User: What surface does this minibinder cover on its target, a bacterial AAA domain-containing protein?

Target: METVNRILQEKITARIAPNKAVLIFGARRVGKTVMMRKIVDNYSGRTMMLNGEDYDTLALLENRSIANYRHLLDGIDLLAIDEAQNMPQIGSILKLIVDEIPGISVLASGSSSFDLLNKTGEPLVGRSTQFLLTLKSASNLNGNLNCSKELEHYAS

Starting binder: MPRVLGFRLRAKSLADAARQLARLLRERPGERKLSVEFWSDGRTIILTAERRGNSIDISVRRKR

Predicted starting complex, target first:
């Protein structure tokens, strides 16, 4: 379990890059939040983390303007958003951030139906790498083994 | 144990306040958490910056 988690963390971390987004999808029980925290804890840059389960906190992102995000992210190297699917139009928000905030990297988690990113050629086409994190329900007699399906996605 | 500190900021927006608070926390390496409150739309809003490992976690709460 820990060895598999460390390998997945390293794969995800390797895709974090300026002006790109890394998206982690999966069901609630797969441990996305723990994995995100470990990745952030080992990241060498300055990180701002927002908990998307806290709806009031998502108000920080509501004003979809370049000026708003420049203010919010001044001096920040990595924006991490847990449960980002709770933010309306999160795909468009992240696109604006990735495109317009020089040097920013984004790491976000959400449900596998991250529908805020999808409708018409996904706002993050060419701007993101996506990972699906799943539990392998039949593969381990000693407990759940987290398996991931690595997706590199430039959208359709 | 680190103490929660409250004070007031003059800021142009919630995002600007979050930026200022995060900057203040970074400038105070002995502090783990800083909070500010404002009055907005008939409610008190509490903005908190908390050092958690290598990140600064930003949260917002509204008092009813």
């Amino acid at each position: 379990m820990e060895t598999v988690n460390r390998i997945l963390q390293e794969k995800i971390t390797a895709r974090i890059a300026p002006n790109k987004a890394v998206l982690i999808f999966g069901a609630r029980r797969v441990g996305k939040t723990v994995m995100m925290r470990k990745i952030v804890d080992n990241y060498s840059g300055r990180t701002m983390m927002l908990n998307g389960e806290d709806y009031d906190t998502l108000a920080l992102l509501e004003n979809r303007s370049i000026a708003n995000y420049r203010h919010l992210l001044d001096g920040i190297d990595l924006l991490a958003i847990d449960e980002a699917q709770n933010m309306p139009q999160i795909g468009s928000i992240l696109k604006l951030i990735v495109d317009e905030i020089p040097g920013i990297s984004v790491l976000a988690s959400g449900s596998s139906s991250f529908d805020l990113l999808n409708k018409t050629g996904e706002p993050l086409v060419g701007r993101s790498t996506q990972f699906l994190l799943t539990l392998k329900s039949a593969s381990n007699l000693n407990g759940n083994l987290n398996c991931s399906k690595e997706l590199e996605h430039y959208a359709s | 144990m680190p103490r929660v500190l409250g004070f007031r900021l003059r800021a142009k927006s919630l995002a600007d306040a979050a930026r200022q608070l995060a900057r203040l926390l970074r400038e105070r390496p002995g502090e783990r958490k800083l909070s500010v409150e404002f009055w907005s739309d008939g409610r008190t809003i509490i903005l908190t910056a908390e050092r958690r490992g290598n990140s600064i976690d930003i949260s917002v709460r509204r008092k009813r």

Reply: It covers the target's strand from R46 to L50 and the helices and loops around it. The binder's third strand pairs with the target's T47 and M49, while its first helix lies over the target's L60, H71 and L72. All structures and outcomes here are computed rather than measured, with each effect judged by comparing predicted interfaces.

User: I'll compare each candidate with the parent, the best design so far. The binder's helix residue A18 grazes the target's L60 and L72. Does A18->I hurt or help binding?

Reply: It hurts predicted binding badly, leaving no reliable pose. There may be too little room under the helix for a branched side chain.

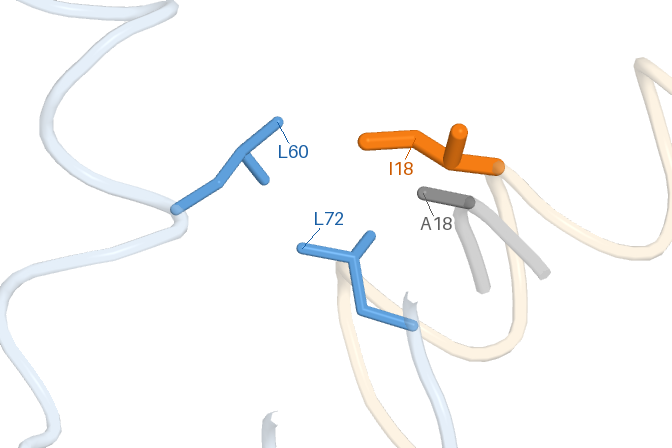
A18->I near the target's L60 and L72, with the old side chain gray, the new one orange and target residues blue. In every panel, a dashed line is a polar contact in that particular model; the discussion ignores those that don't recur across predictions.

User: The binder's R52, on its second strand, sits near the target's R37. Does R52->V weaken the interaction?

Reply: No, the predicted interaction tightens, and this becomes the parent. Valine packs against R37, and the binder's N54 gains a backbone hydrogen bond to the target's D41. Removing a positive charge from beside another probably helps here.

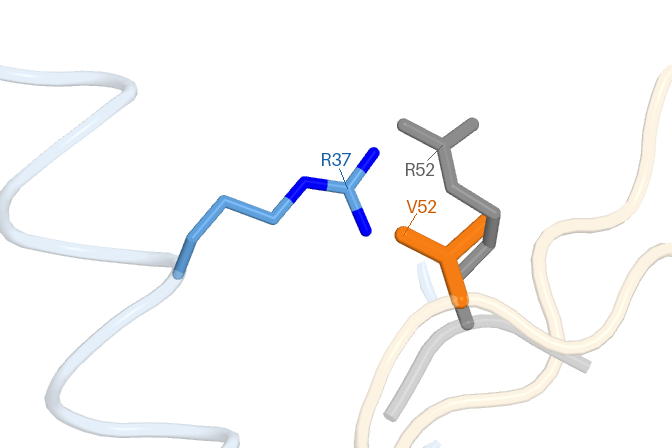
R52->V beside the target's R37.

User: The binder's D16 touches the target's H71, V52 touches R37, I56 pairs with T47 and M49, and D57 forms a salt bridge with R37. Tell me whether D16->R, V52->I, I56->M and D57->E together affect binding.

Reply: They seem to: predicted binding weakens sharply, with no dependable pose. No single change can be blamed.

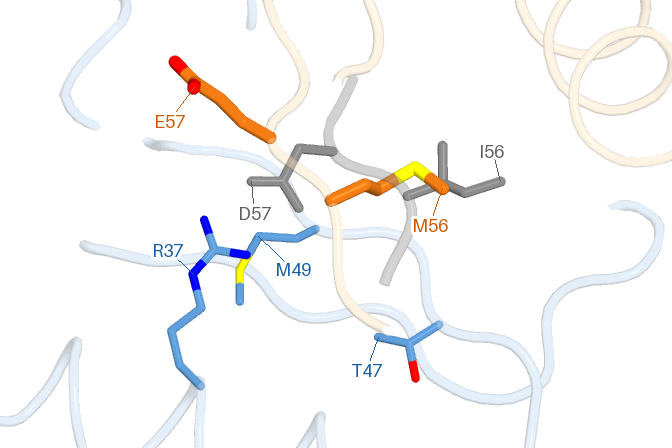
I56->M and D57->E, overlaid on the parent's pose, with the target's R37, T47 and M49.

User: The binder's loop residue N54 hydrogen-bonds to the backbone of the target's V40 and Y43 and also contacts D41. Say whether N54->S hurts or helps.

Reply: It hurts, in the prediction. Serine bonds to the backbone of V40 and D41 but loses Y43, perhaps because it lacks asparagine's reach.

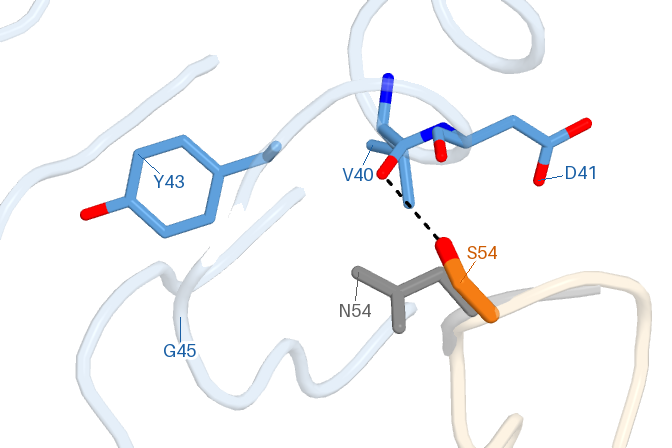
N54->S among the target's V40, D41, Y43 and G45.

User: The binder's R19 touches the target's H71 and D74, G53 grazes D41, S55 hydrogen-bonds to R37, and V60 rests on D56, T57 and L60. Do R19->Y, G53->R, S55->Y and V60->W weaken the interaction?

Reply: Yes, the predicted interaction is far weaker, and the binder has no clear placement. The added bulk may crowd the interface, though where is unclear.

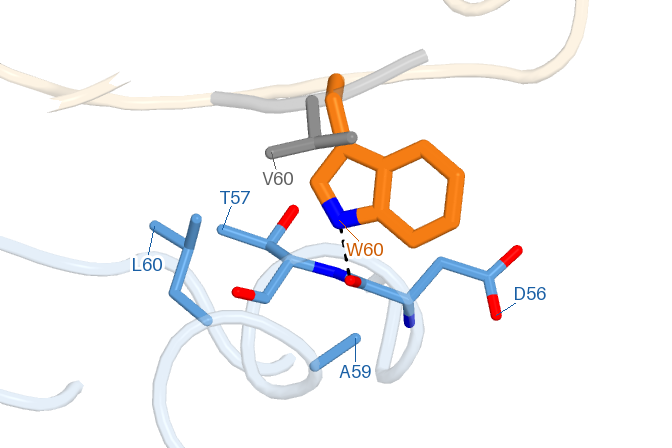
V60->W by the target's D56, T57, A59 and L60.

User: Do A18->Q, R26->M, V52->I and I58->V affect binding? The binder's A18 grazes the target's L60 and L72, R26 brushes R46, D74 and I76, V52 touches R37, and I58 lies on M48 and L60.

Reply: They appear to: modelled binding falls steeply, with no trustworthy pose. Enlarging A18 again is a suspect, but it isn't isolated here.

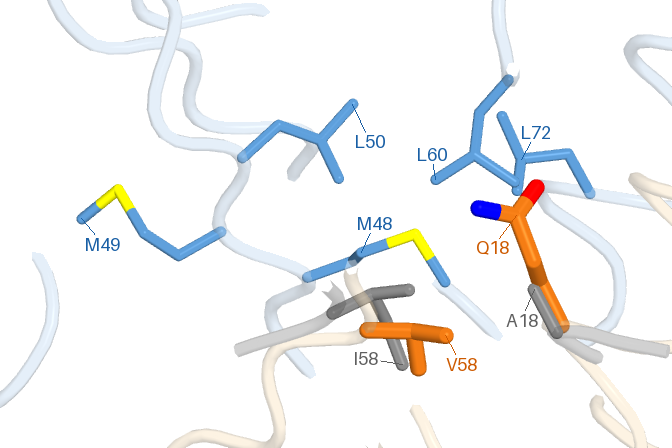
I58->V and A18->Q, overlaid on the parent's pose, with the target's M48, L50, L60 and L72.

User: The binder's R23, D57 and R62 form salt bridges with the target's D74, R37 and D56, respectively, and V60 sits on D56, T57 and L60. Do R23->I, D57->P, V60->D and R62->E hurt or help?

Reply: They hurt greatly in the prediction, and no convincing pose remains. Proline may disrupt the strand, and the new acids may repel the target's D56.

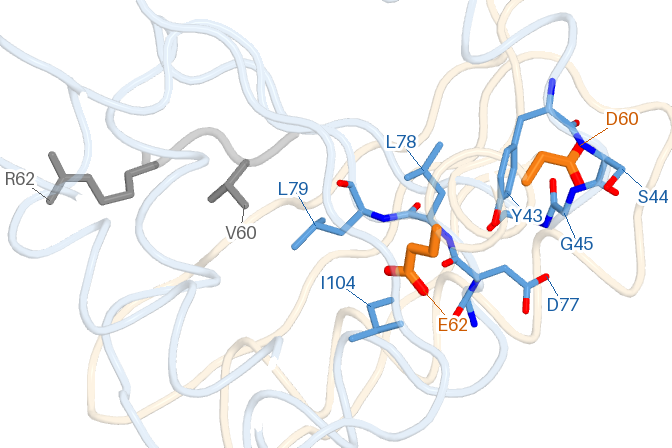
R62->E and V60->D, overlaid on the parent's pose, with target residues including Y43, R46, I76 and D77.

User: The binder's helix residue R26 only brushes the target's R46, D74 and I76. Does R26->F weaken the interaction?

Reply: No, it is predicted to tighten, making this the parent. The ring packs on R46 and I76, probably suiting them better than another positive charge does. The binder's R19 also gains the target's L72, while L14 loses A59 and D16 loses H71.

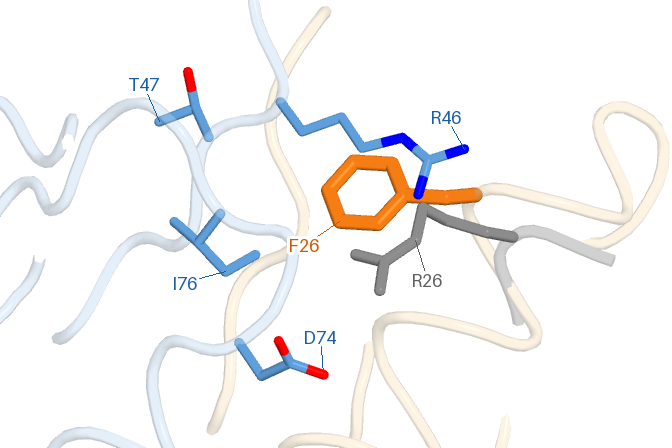
R26->F with the target's R46, T47, D74 and I76.

User: The binder's R23 pairs with the target's D74, F26 lies on R46 and I76, G53 grazes D41, and R62 pairs with D56. Tell me whether R23->E, F26->L, G53->A and R62->L affect binding.

Reply: They seem to: computed binding is much weaker, with the pose uncertain. Losing the ring and the charge pairs could each contribute.

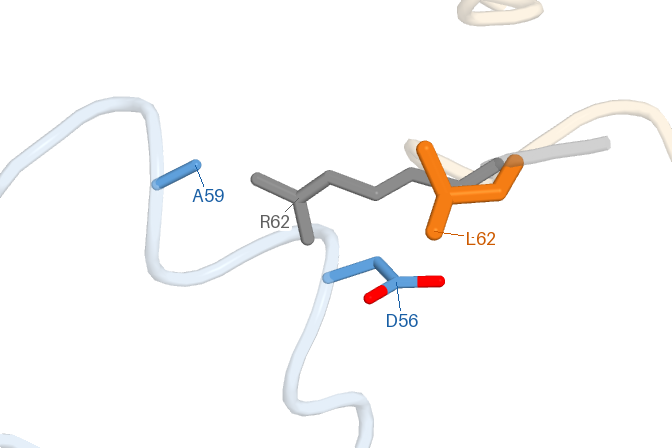
R62->L, overlaid on the parent's pose, near the target's D56 and A59.

User: The binder's V52 touches the target's R37, N54 bonds to D41 and Y43, I56 pairs with T47 and M49, and R62 with D56. Do V52->L, N54->H, I56->T and R62->D hurt or help?

Reply: They hurt predicted binding severely, and no firm pose emerges. An acid facing the target's D56 is one plausible cause among several.

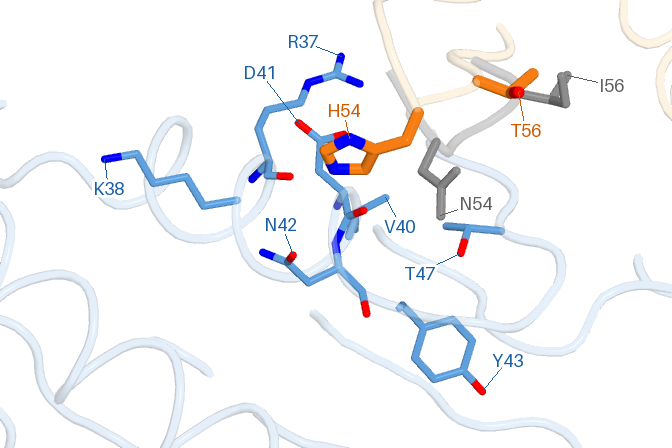
N54->H and I56->T, overlaid on the parent's pose, with the target's V40, D41, Y43 and T47.

User: The binder's S55, on the third strand, hydrogen-bonds to the target's R37 and touches T47. Does S55->V weaken the interaction?

Reply: No, the predicted interaction is essentially unaffected, so the parent stays. Valine packs on the target's V40 and T47, which may offset losing the hydrogen bond and the contact between the binder's V52 and R37.

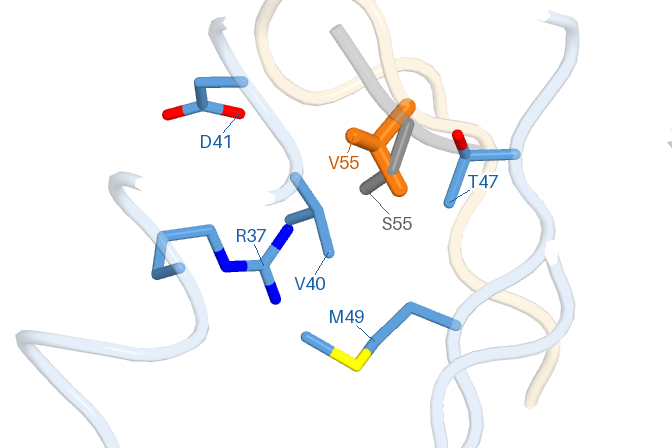
S55->V among the target's R37, V40 and T47.

User: Further along, the binder's V60 rests on the target's D56, T57 and L60. Does V60->Q affect binding?

Reply: It seems to: modelled binding weakens. Glutamine bonds to D56's backbone but stops packing on T57 and L60, and the binder's R62 loses its backbone bond to D56. A compact nonpolar side chain apparently fits better.

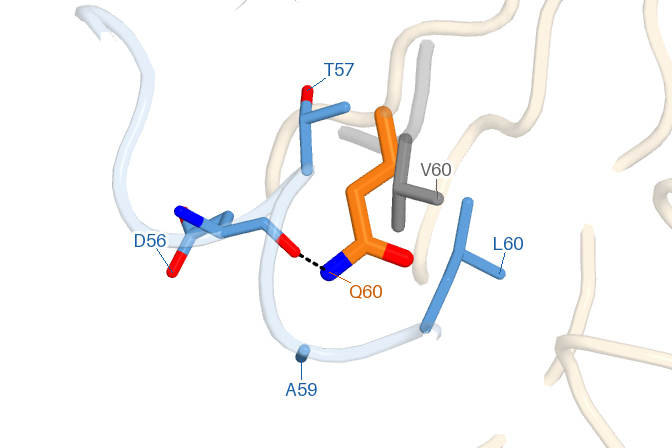
V60->Q with the target's D56, T57 and L60.

User: The binder's I58 lies on the target's M48, L50 and L60 and pairs with M49's backbone. Does I58->L hurt or help?

Reply: Neither, by prediction, and it isn't kept. Leucine makes the same contacts, so this hydrophobic patch seems to accept either shape in this parent.

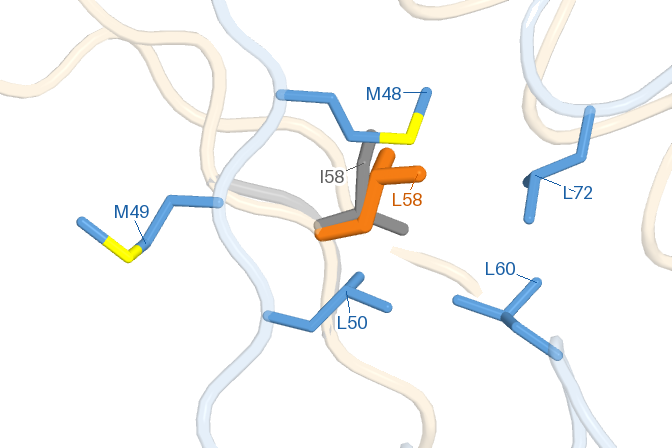
I58->L against the target's M48, L50 and L60.

User: The binder's helix residue R23 forms a salt bridge with the target's D74. Does R23->K weaken the interaction?

Reply: No, the computed interaction is about the same, and the parent stands. Lysine makes no lasting target contact, suggesting that this bridge adds little.

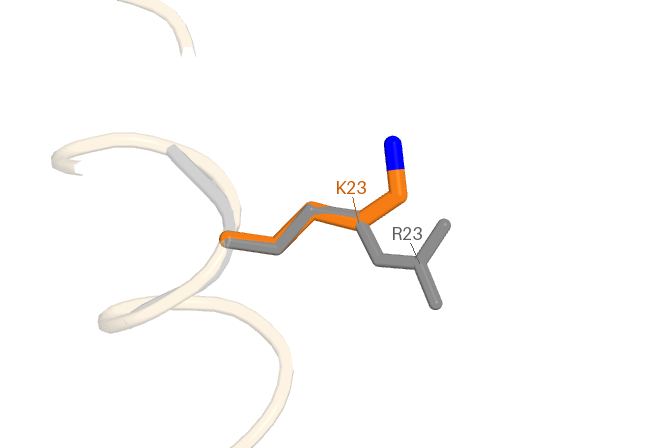
R23->K, with the parent overlaid on the new pose and no target residue close enough to draw.

User: Tell me whether R23->K, I45->W, S55->V and I56->V together affect binding. The binder's R23 pairs with the target's D74, I45 on the second strand has no steady contact, S55 meets R37 and T47, and I56 pairs with T47 and M49.

Reply: They seem to: predicted binding improves, and all four enter the parent. W45 reaches the target's A59, V55 packs on V40 and T47, and V56 keeps the pairing while touching M48. The binder's N54 shifts toward the target's S44 and G45, while F26 loses I76 and V52 loses R37. K23 and V55 were each neutral alone, so W45, V56 or the combination may be responsible.

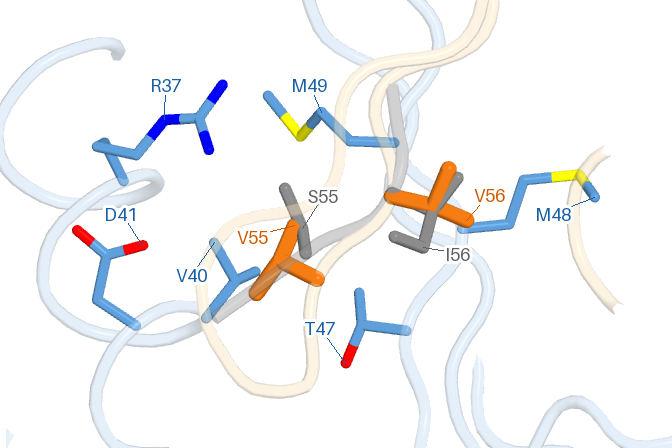
S55->V and I56->V with the target's V40, T47, M48 and M49.

User: The binder's V52 now has no steady target contact. Does going back with V52->R hurt or help?

Reply: Neither, in the prediction, so valine stays. Arginine again approaches the target's R37, but now also forms a salt bridge with D41, which may offset the repulsion.

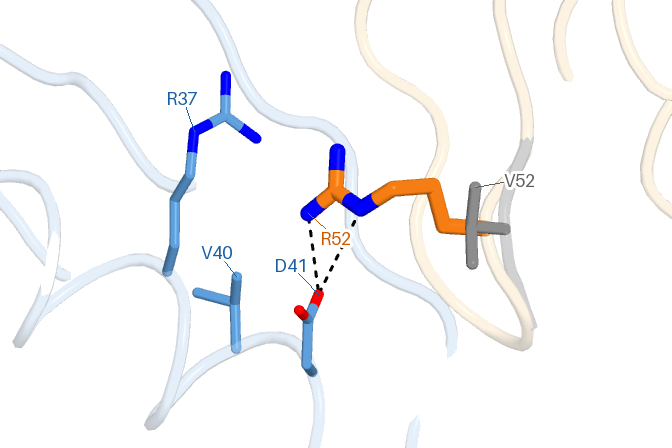
V52->R with the target's R37, V40 and D41.

User: In this parent, the binder's I58 packs on the target's M48 and L50. Does I58->L weaken the interaction here?

Reply: Yes, this time it weakens the predicted interaction. Leucine adds contact with the target's L60, but the binder's N54 loses S44, G45 and T47. The altered strand may be less tolerant of leucine's shape.

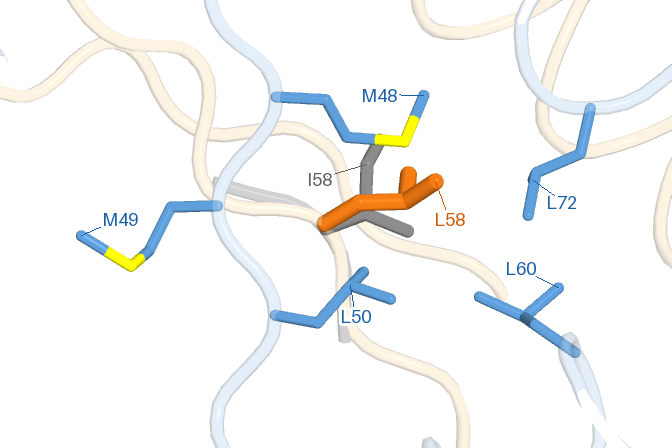
I58->L with the target's M48, M49, L50 and L60.

User: The binder's V36, on the first strand, makes no steady target contact. Does V36->T affect binding?

Reply: It doesn't appear to in the prediction, and it isn't adopted. Threonine also stays clear of the target. The binder's N54 loses the same contacts as with I58->L, so that loss alone may not explain leucine's result.

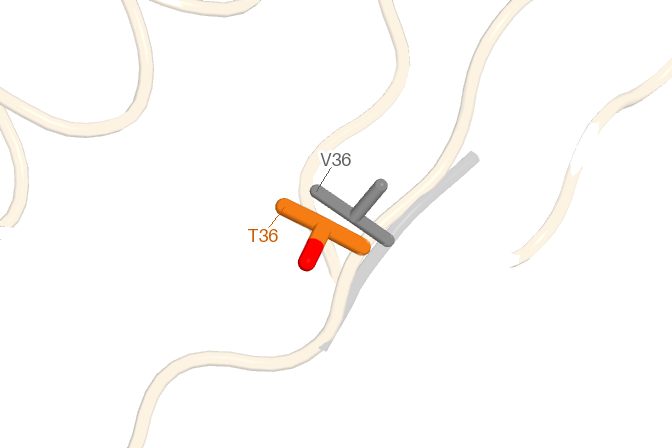
V36->T, with no target residue close enough to draw.

User: The binder's R62 makes a salt bridge and a backbone hydrogen bond with the target's D56. Say whether R62->F hurts or helps.

Reply: It hurts modelled binding. The ring only grazes D56, and the binder's R19 loses its salt bridge with the target's D74. An uncharged ring probably cannot replace arginine beside this acid.

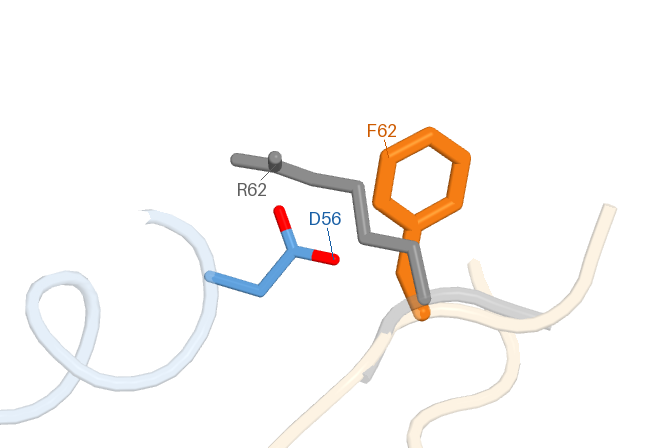
R62->F beside the target's D56.

User: Which design comes out best?

Reply: The one carrying R23->K, R26->F, I45->W, R52->V, S55->V and I56->V. It is predicted to bind far better than the start, with a confidently modelled interface.

Final binder: MPRVLGFRLRAKSLADAARQLAKLLFERPGERKLSVEFWSDGRTWILTAERVGNVVDISVRRKR

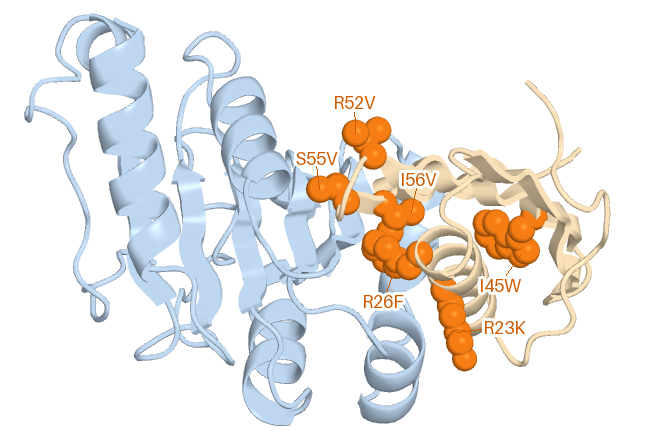
The final complex, with the target pale blue, the binder pale orange and side chains that differ from the start as orange spheres.

User: What does this target want from a binder?

Reply: The predictions favor a strand that pairs with the target's T47 and M49 and carries compact, branched nonpolar side chains. The binder's V55 covers the target's V40 and T47, V56 and I58 cover M48 and L50, and V60 rests on T57 and L60. Polar residues flank these: the binder's N54 bonds to the target's backbone, D57 pairs with R37, and R62 with D56.

On the binder's helix, the favored design has L14 and A15 against the target's A59, L60 and L72, R19 by D74, and an aromatic ring at 26 against R46. The binder's W45 adds contact with A59, though its own effect is untested.

The predictions argue against enlarging the binder's A18, shortening N54, making V60 polar, removing the charge at 62, or placing an uncompensated positive charge beside the target's R37. Even leucine at binder position 58 can cost predicted binding, depending on the rest of the design.